# A nanobody against a UPF0033 domain

The nanobody covered a mostly helical surface on a UPF0033 domain-containing protein from Gammaproteobacteria, where hydrophobic side chains lay beside charged and polar ones and a loop formed one edge. All structures and binding outcomes here came from computation, and none was measured.

Target sequence: MECDIELDATGLLCPEPVMLLHEKMPDMESGAVLKVRATDPSTTRDIPQFCRFLGHTLLEQHEEDKAFIYFIQKA

Starting nanobody: QVQLVESGGGVVQTGDSLMLSCTVSGHTDSDDIDGWFRQTPRKQREFVAAIYLPFNLRIYGNSVKGRFTVSRDNAKNMVYLRMNSLKPEDTAVYFCAVEGVSPYEEGGEEWVLYWGQGTQVTVSS

Folding the sequences together gives this model.
Amino acid sequence: MECDIELDATGLLCPEPVMLLHEKMPDMESGAVLKVRATDPSTTRDIPQFCRFLGHTLLEQHEEDKAFIYFIQKA
Amino acid sequence: QVQLVESGGGVVQTGDSLMLSCTVSGHTDSDDIDGWFRQTPRKQREFVAAIYLPFNLRIYGNSVKGRFTVSRDNAKNMVYLRMNSLKPEDTAVYFCAVEGVSPYEEGGEEWVLYWGQGTQVTVSS
Repeated sequence: MECDIELDATGLLCPEPVMLLHEKMPDMESGAVLKVRATDPSTTRDIPQFCRFLGHTLLEQHEEDKAFIYFIQKA
Repeated sequence: QVQLVESGGGVVQTGDSLMLSCTVSGHTDSDDIDGWFRQTPRKQREFVAAIYLPFNLRIYGNSVKGRFTVSRDNAKNMVYLRMNSLKPEDTAVYFCAVEGVSPYEEGGEEWVLYWGQGTQVTVSS
């Protein structure tokens, strides 16, 4: 899946991946797609929750090379 | 089942402080994030602040960062928003919000945002 911006959250532990999302996404335009790569398993709960609470769309979530990949469309 | 009641709104002047309260009643199995949004007639609902309970992480919208503080009293099951250095542009209806799982538990779970009815804050110049 194509994305407009990438965010590397590998090696970070909860809550740091969510903190990065909150700091990065306000700079994005509505409809832009962010790809997030994370290694903390807690992100499989935390990132969908972040998206639901703030109204962003989680387009895709999968595992690749011992990492968790998320594609998030800015509301 | 889940009910949110905001209080503490009112009319204040530029530069004043105000504290909003939200009483959360009912039970959600996954109440991990509580927060505040605000609404004016001309704009979409804007994120103000939230607290992510598992790690006591507080997040803020850019327009209020440094001026507002969100907190929670777990014993009283209340969420607070302390608003300092208020500006006319902070005038809005403020809504308390909680994310949880739907009270309908048969065969599936559905994540929902529970909303209060709102409290008006008006900041005069």

Residues were numbered sequentially along each chain, without an antibody numbering scheme. Each step made substitutions in the working design, the best nanobody up to that point, and was compared with it.

## Step 1: G35P and Y52W

Predicted binding was reduced by G35P in CDR1 together with Y52W in CDR2, and neither was kept. The binder's Gly35 had grazed target Phe53, while its Tyr52 had packed against and hydrogen-bonded to target Asp46. The variant could not be placed reliably. Proline restricts the backbone and tryptophan adds bulk, so either could have been responsible.

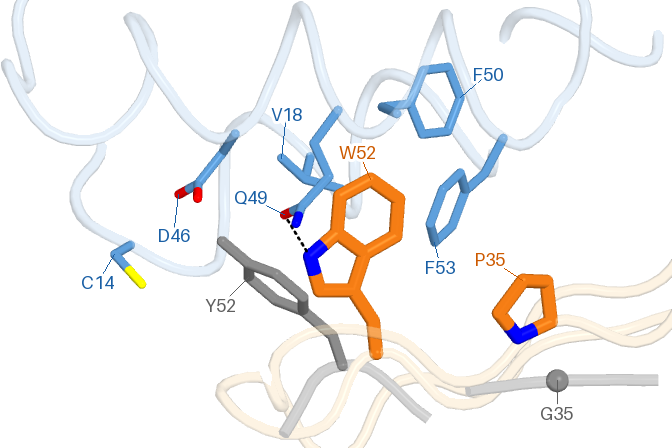
Y52W and G35P near target Asp46, Gln49 and Phe53, with old side chains gray, new ones orange and target residues blue. Only one of the repeated predictions is pictured each time, with dashes for its possible hydrogen bonds; the text goes by what most predictions agree on, which may be fewer bonds.

## Step 2: W111D

W111D, in CDR3, was predicted to be harmful and was discarded. The binder's Trp111 had lain against target Arg52, and with aspartate the pose became uncertain. Although aspartate can pair with arginine, the broad indole face probably offered packing that a small charged group could not replace.

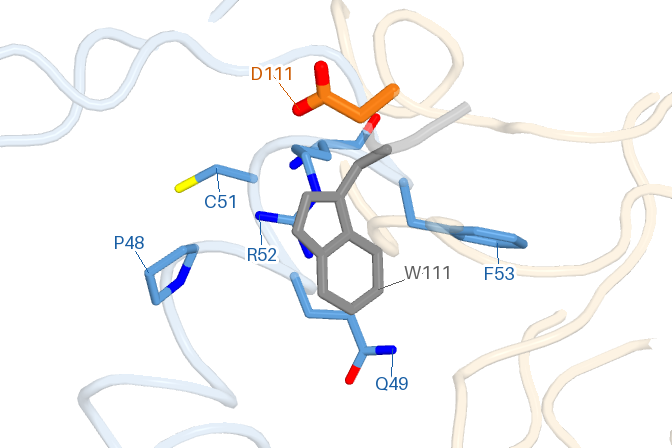
W111D overlaid on the earlier pose, with target Pro48, Gln49 and Arg52.

## Step 3: Y52L

With Y52L alone, computed binding went down, so the binder retained Tyr52. No dependable pose emerged. Leucine has neither an aromatic ring nor a hydroxyl, which suggested that tyrosine's packing on target Asp46, its hydrogen bond there, or both had mattered.

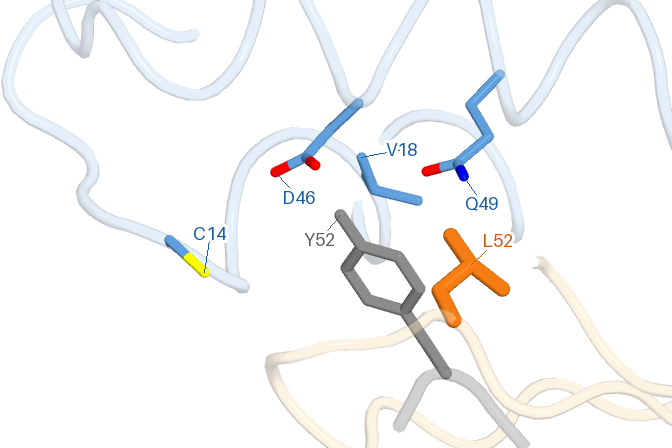
Y52L with target Val18, Asp46 and Gln49.

## Step 4: E99R

The CDR3 substitution E99R was far inferior by the score and was dropped. The binder's Glu99 had formed a salt bridge with target Arg52 and a hydrogen bond to target Gln49. The variant had no convincing placement, plausibly because a long, positive side chain now faced another arginine.

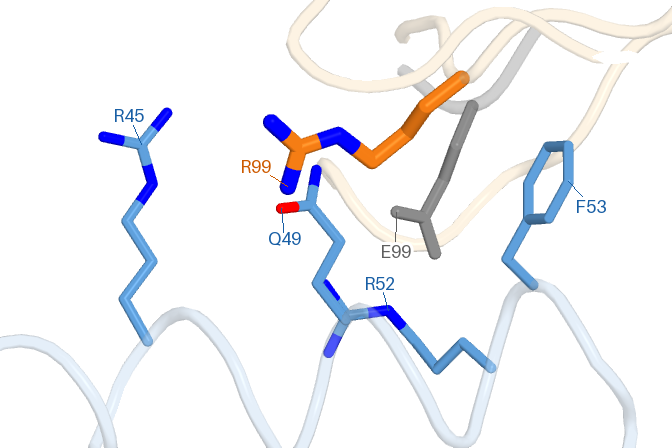
E99R superimposed on the earlier pose, with target Arg45, Gln49 and Arg52.

## Step 5: D32V

D32V, in CDR1, left predicted binding essentially unchanged and was not adopted. The binder's Asp32 had made a salt bridge with target Arg45, whereas valine found no lasting contact. Elsewhere, binder Ile59 gained packing on target Phe50, and Glu99 lost its bond to target Gln49. The salt bridge appeared dispensable, as exposed ion pairs often are.

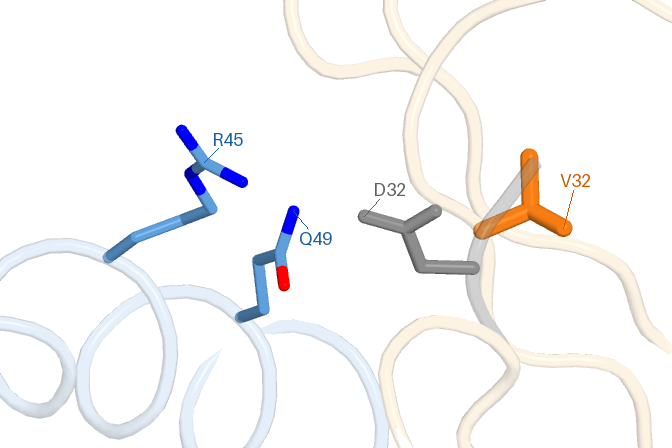
D32V with target Arg45 and Gln49.

## Step 6: F55Y

Computed binding went up with F55Y in CDR2, and this variant became the working design. The binder's Phe55 had rested on Cys14 and Pro15 in the target's loop. Tyrosine preserved that packing and also reached target Asp46, packing against it and forming a hydrogen bond. The added hydroxyl probably suited this boundary between nonpolar and acidic surface.

Binder Tyr52 now packed on and hydrogen-bonded to target His22. Two other hydrogen bonds disappeared, from the binder's Tyr60 backbone to target His22 and from its Glu99 to target Gln49.

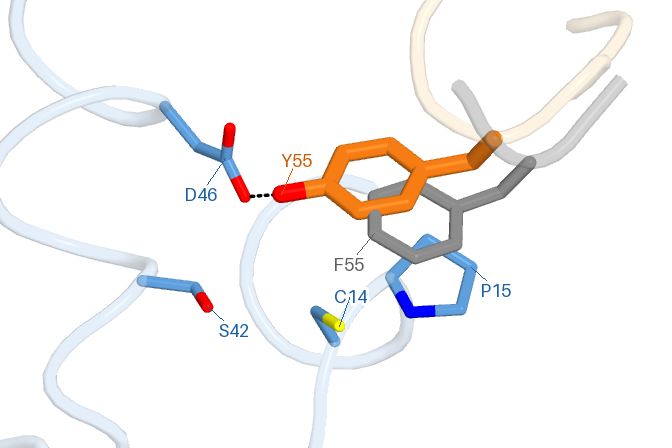
F55Y with target Cys14, Pro15 and Asp46.

## Step 7: Y55H

Y55H was inferior by the score, and tyrosine stayed. Histidine packed only on target Cys14, giving up the contacts with Pro15 and Asp46. Its smaller ring could make hydrogen bonds but was apparently too short to span the loop and the acid.

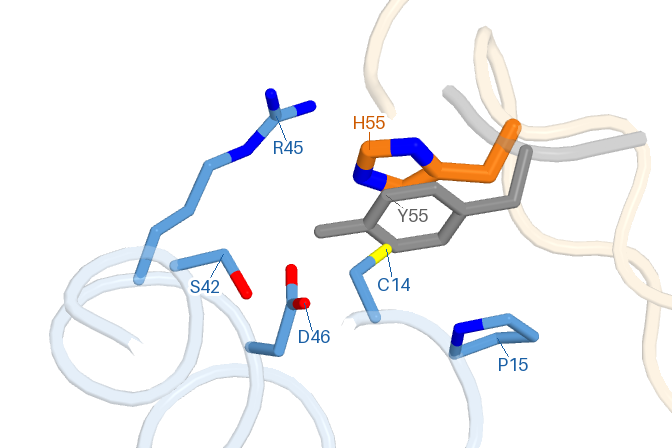
Y55H with target Cys14, Pro15 and Asp46.

## Step 8: Y52V and Y55S

Pairing Y52V with Y55S sharply reduced predicted binding, and both were rejected. The binder's Tyr52 had contacted target Val18 and His22, and its Tyr55 had covered Cys14, Pro15 and Asp46. With two small side chains, the pose was unresolved. Losing so much aromatic surface was a likely cause, though the two effects could not be separated.

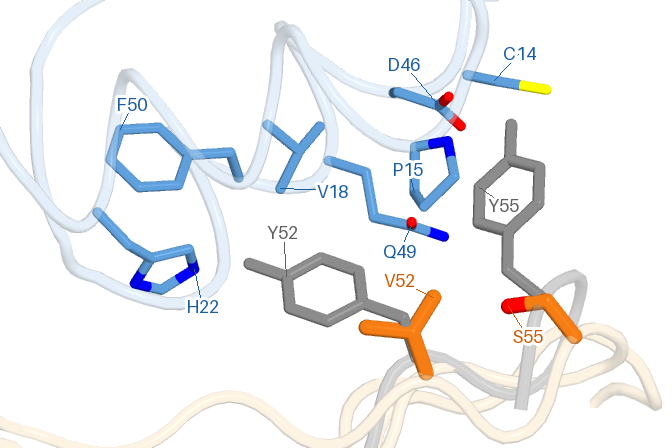
Y55S and Y52V laid onto the earlier pose, with target Cys14, Pro15, Val18, His22 and Asp46.

## Step 9: Y55L

Computed binding went down with Y55L, which was set aside. Leucine still packed on target Cys14 and Pro15 but lost Asp46. Binder Tyr52 left target Val18 and His22, packing on Asp46 and hydrogen-bonding to it and to Gln49. Tyrosine at 55 seemed to serve best because it covered both loop and acid, perhaps freeing Tyr52 for His22.

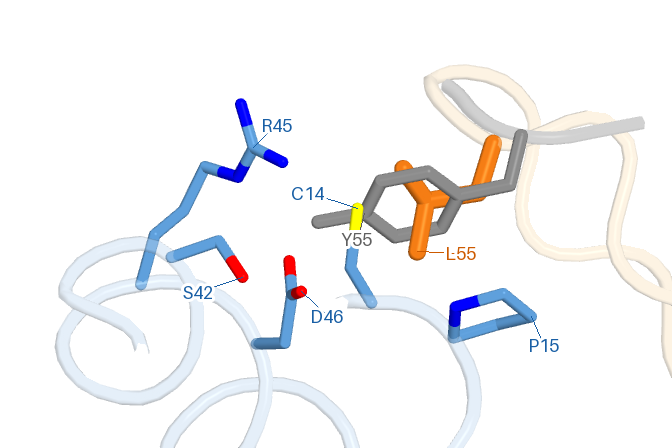
Y55L with target Cys14, Pro15 and Asp46.

## Step 10: P54R

P54R, in CDR2, greatly improved predicted binding and entered the working design. The binder's Pro54 had only brushed target Arg45, while arginine packed against it, bringing two positive charges close together. Arginines can stack despite their charge, and removing proline may have relaxed the loop, but the contacts did not explain so large a gain.

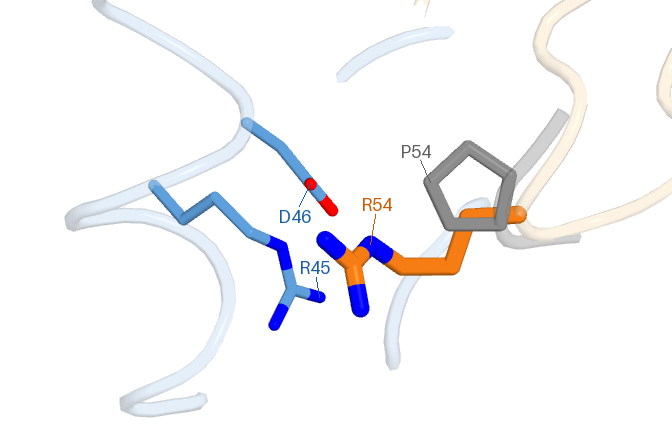
P54R with target Arg45 and Asp46.

## Step 11: I59H

The CDR2 substitution I59H was predicted to be very harmful and was not kept. Histidine packed on target His22, as isoleucine had, and binder Arg54 even gained a salt bridge to target Asp46. These contacts did not account for the drop, although a polar ring may have fitted less well than a branched hydrocarbon.

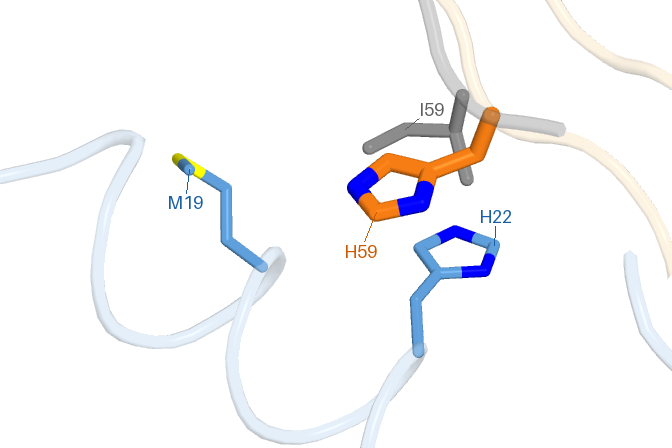
I59H with target Met19 and His22.

## Step 12: D32N

D32N was predicted to be harmless but offered no gain, so the binder kept Asp32. By this stage the aspartate only skimmed target Gln49, and asparagine did the same. As with valine earlier, removing the charge made little difference, consistent with a peripheral position.

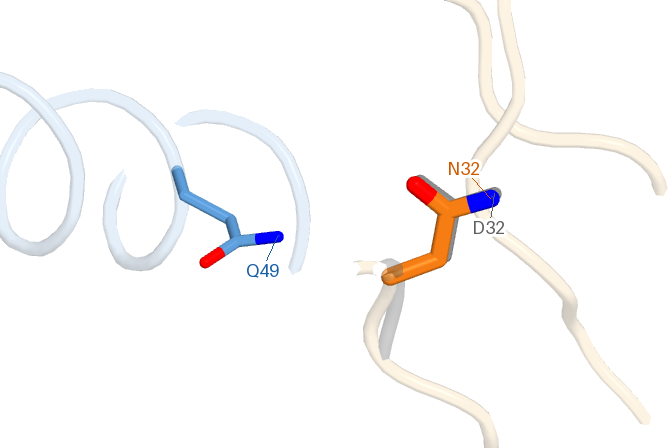
D32N with target Gln49.

## Step 13: D34E and E99T

D34E in CDR1 combined with E99T in CDR3 was superior by the score, and both were carried forward. Binder residue 34 made only marginal contact with target Phe53 before and after. At 99, the salt bridge to target Arg52 gave way to threonine packing on Gln49 and Phe53 and hydrogen-bonding to Gln49, roles that suit its methyl and hydroxyl groups.

The binder's Trp111 gained packing on target Arg45 and a hydrogen bond to its backbone. Binder Phe47 regained packing on target Phe53, while Ala97 lost it. The new contacts clustered around position 99, but neither substitution was tested alone, so the credit belonged to the pair.

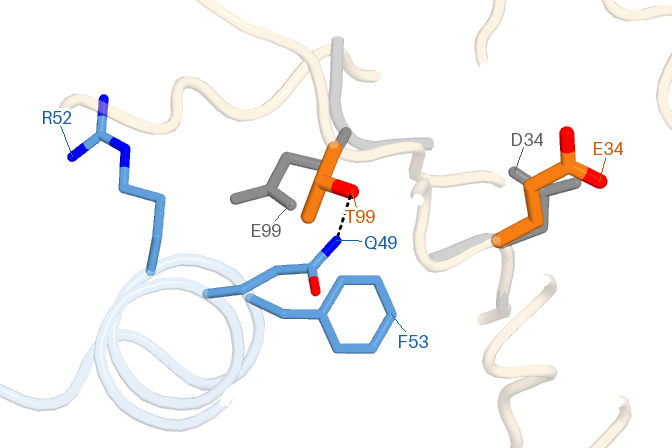
E99T and D34E with target Gln49, Arg52 and Phe53.

## Step 14: A97L

Predicted binding was about the same with A97L in CDR3, and alanine remained. Leucine turned a glancing contact with target Phe53 into packing. Several binder side chains already surrounded that ring, so another may have had little to add.

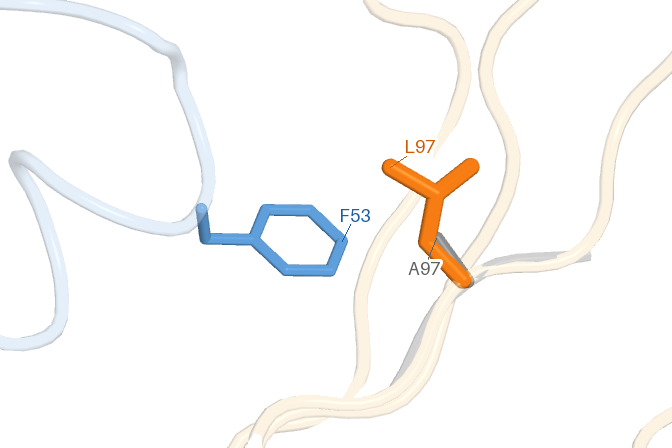
A97L with target Phe53.

## Step 15: Y52F and T99A

Together, Y52F and T99A were predicted to be harmful, and neither was retained. The binder's Phe52 still packed on target Val18 but lost both the packing and the hydrogen bond at His22, touching Asp46 instead. Its Ala99 kept target Phe53 and bonded to Gln49 through the backbone, but no longer packed on Gln49.

Binder Tyr60 recovered its backbone bond to target His22, and Ala97 its packing on Phe53, without offsetting the loss. Each substitution removed a hydroxyl, and either could have mattered.

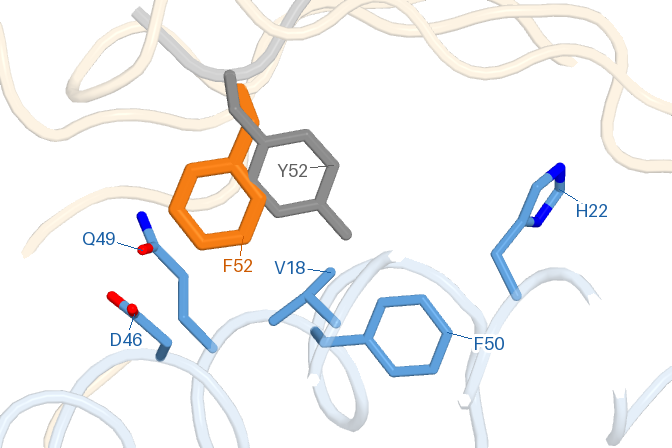
Y52F with target Val18, His22 and Asp46.

## Step 16: I59S

Computed binding went down steeply with I59S, so isoleucine was kept. The binder's Ile59 had packed on target His22, and the serine variant could not be positioned with confidence. With both a polar ring and a small polar group faring badly, this site appeared to need hydrophobic bulk.

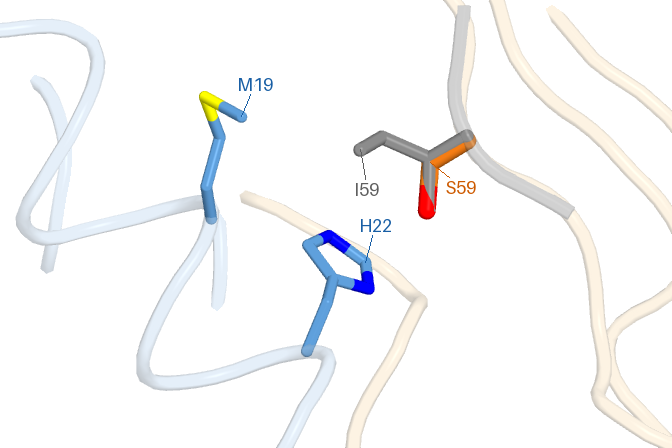
I59S overlaid on the earlier pose, with target Met19 and His22.

## Step 17: Y52S and V112S

Y52S with the CDR3 substitution V112S was far inferior by the score, and the working design stood. The binder's Ser52 held no consistent contact, forfeiting target Val18 and His22, while residue 112 stayed at the fringe of target Arg52. New packing of binder Ile59 on target Phe50 and Ala97 on Phe53 did not compensate. Losing the tyrosine was the likelier cause, though the pairing left this unproven.

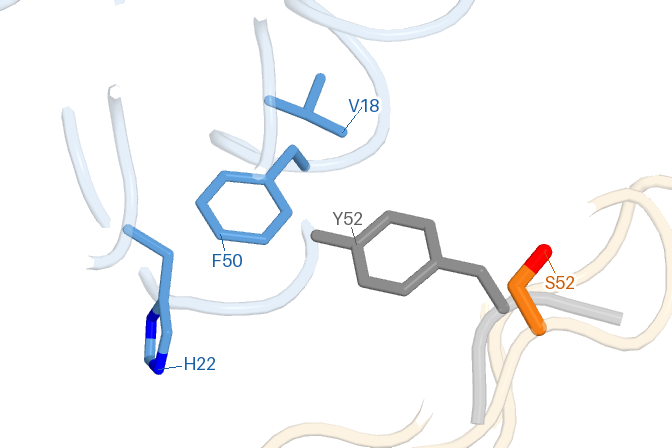
Y52S with target Val18, His22 and Phe50.

## The resulting design

The best design came from step 13 and carried D34E, P54R, F55Y and E99T. Its predicted binding was greatly improved over the start, and its interface was modelled with confidence.

Final nanobody: QVQLVESGGGVVQTGDSLMLSCTVSGHTDSDDIEGWFRQTPRKQREFVAAIYLRYNLRIYGNSVKGRFTVSRDNAKNMVYLRMNSLKPEDTAVYFCAVTGVSPYEEGGEEWVLYWGQGTQVTVSS

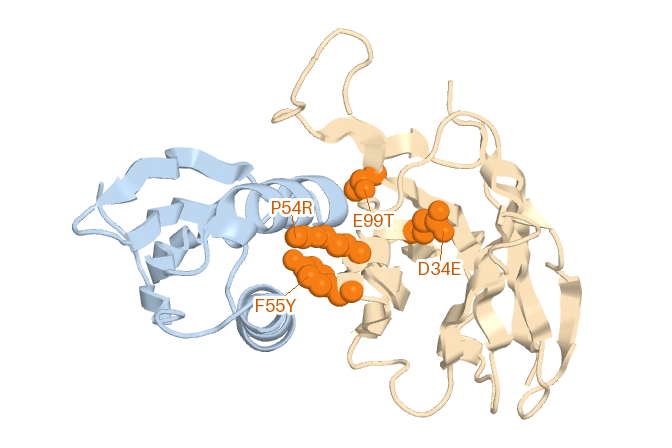
The whole final complex, with the target pale blue, the binder pale orange and side chains that differ from the start as orange spheres.

## What the predictions favored

The predictions favored a hydrophobic enclosure for target Phe53, supplied by binder Ile33, Phe37, Phe47, Ala50 and Leu113. Beside it, they favored a broad aromatic side chain at binder position 111, where tryptophan covered target Arg45, Pro48, Gln49 and Arg52. Small, polar Thr99, introduced with Glu34, fitted against target Gln49 and Phe53.

In CDR2, the preference was for rings bearing hydroxyls: Tyr52 against target Val18 and His22, and Tyr55 across target Cys14, Pro15 and Asp46. Hydrophobic Ile59 suited target His22, and arginine outperformed proline at 54 despite lying beside target Arg45.

The predictions argued against shrinking either tyrosine, polar residues at 59, arginine at 99 and aspartate at 111. Charge at 32 and extra bulk at 97 made little difference. Overall, close packing with well-placed hydrogen bonds was a better guide to computed binding than pairing opposite charges.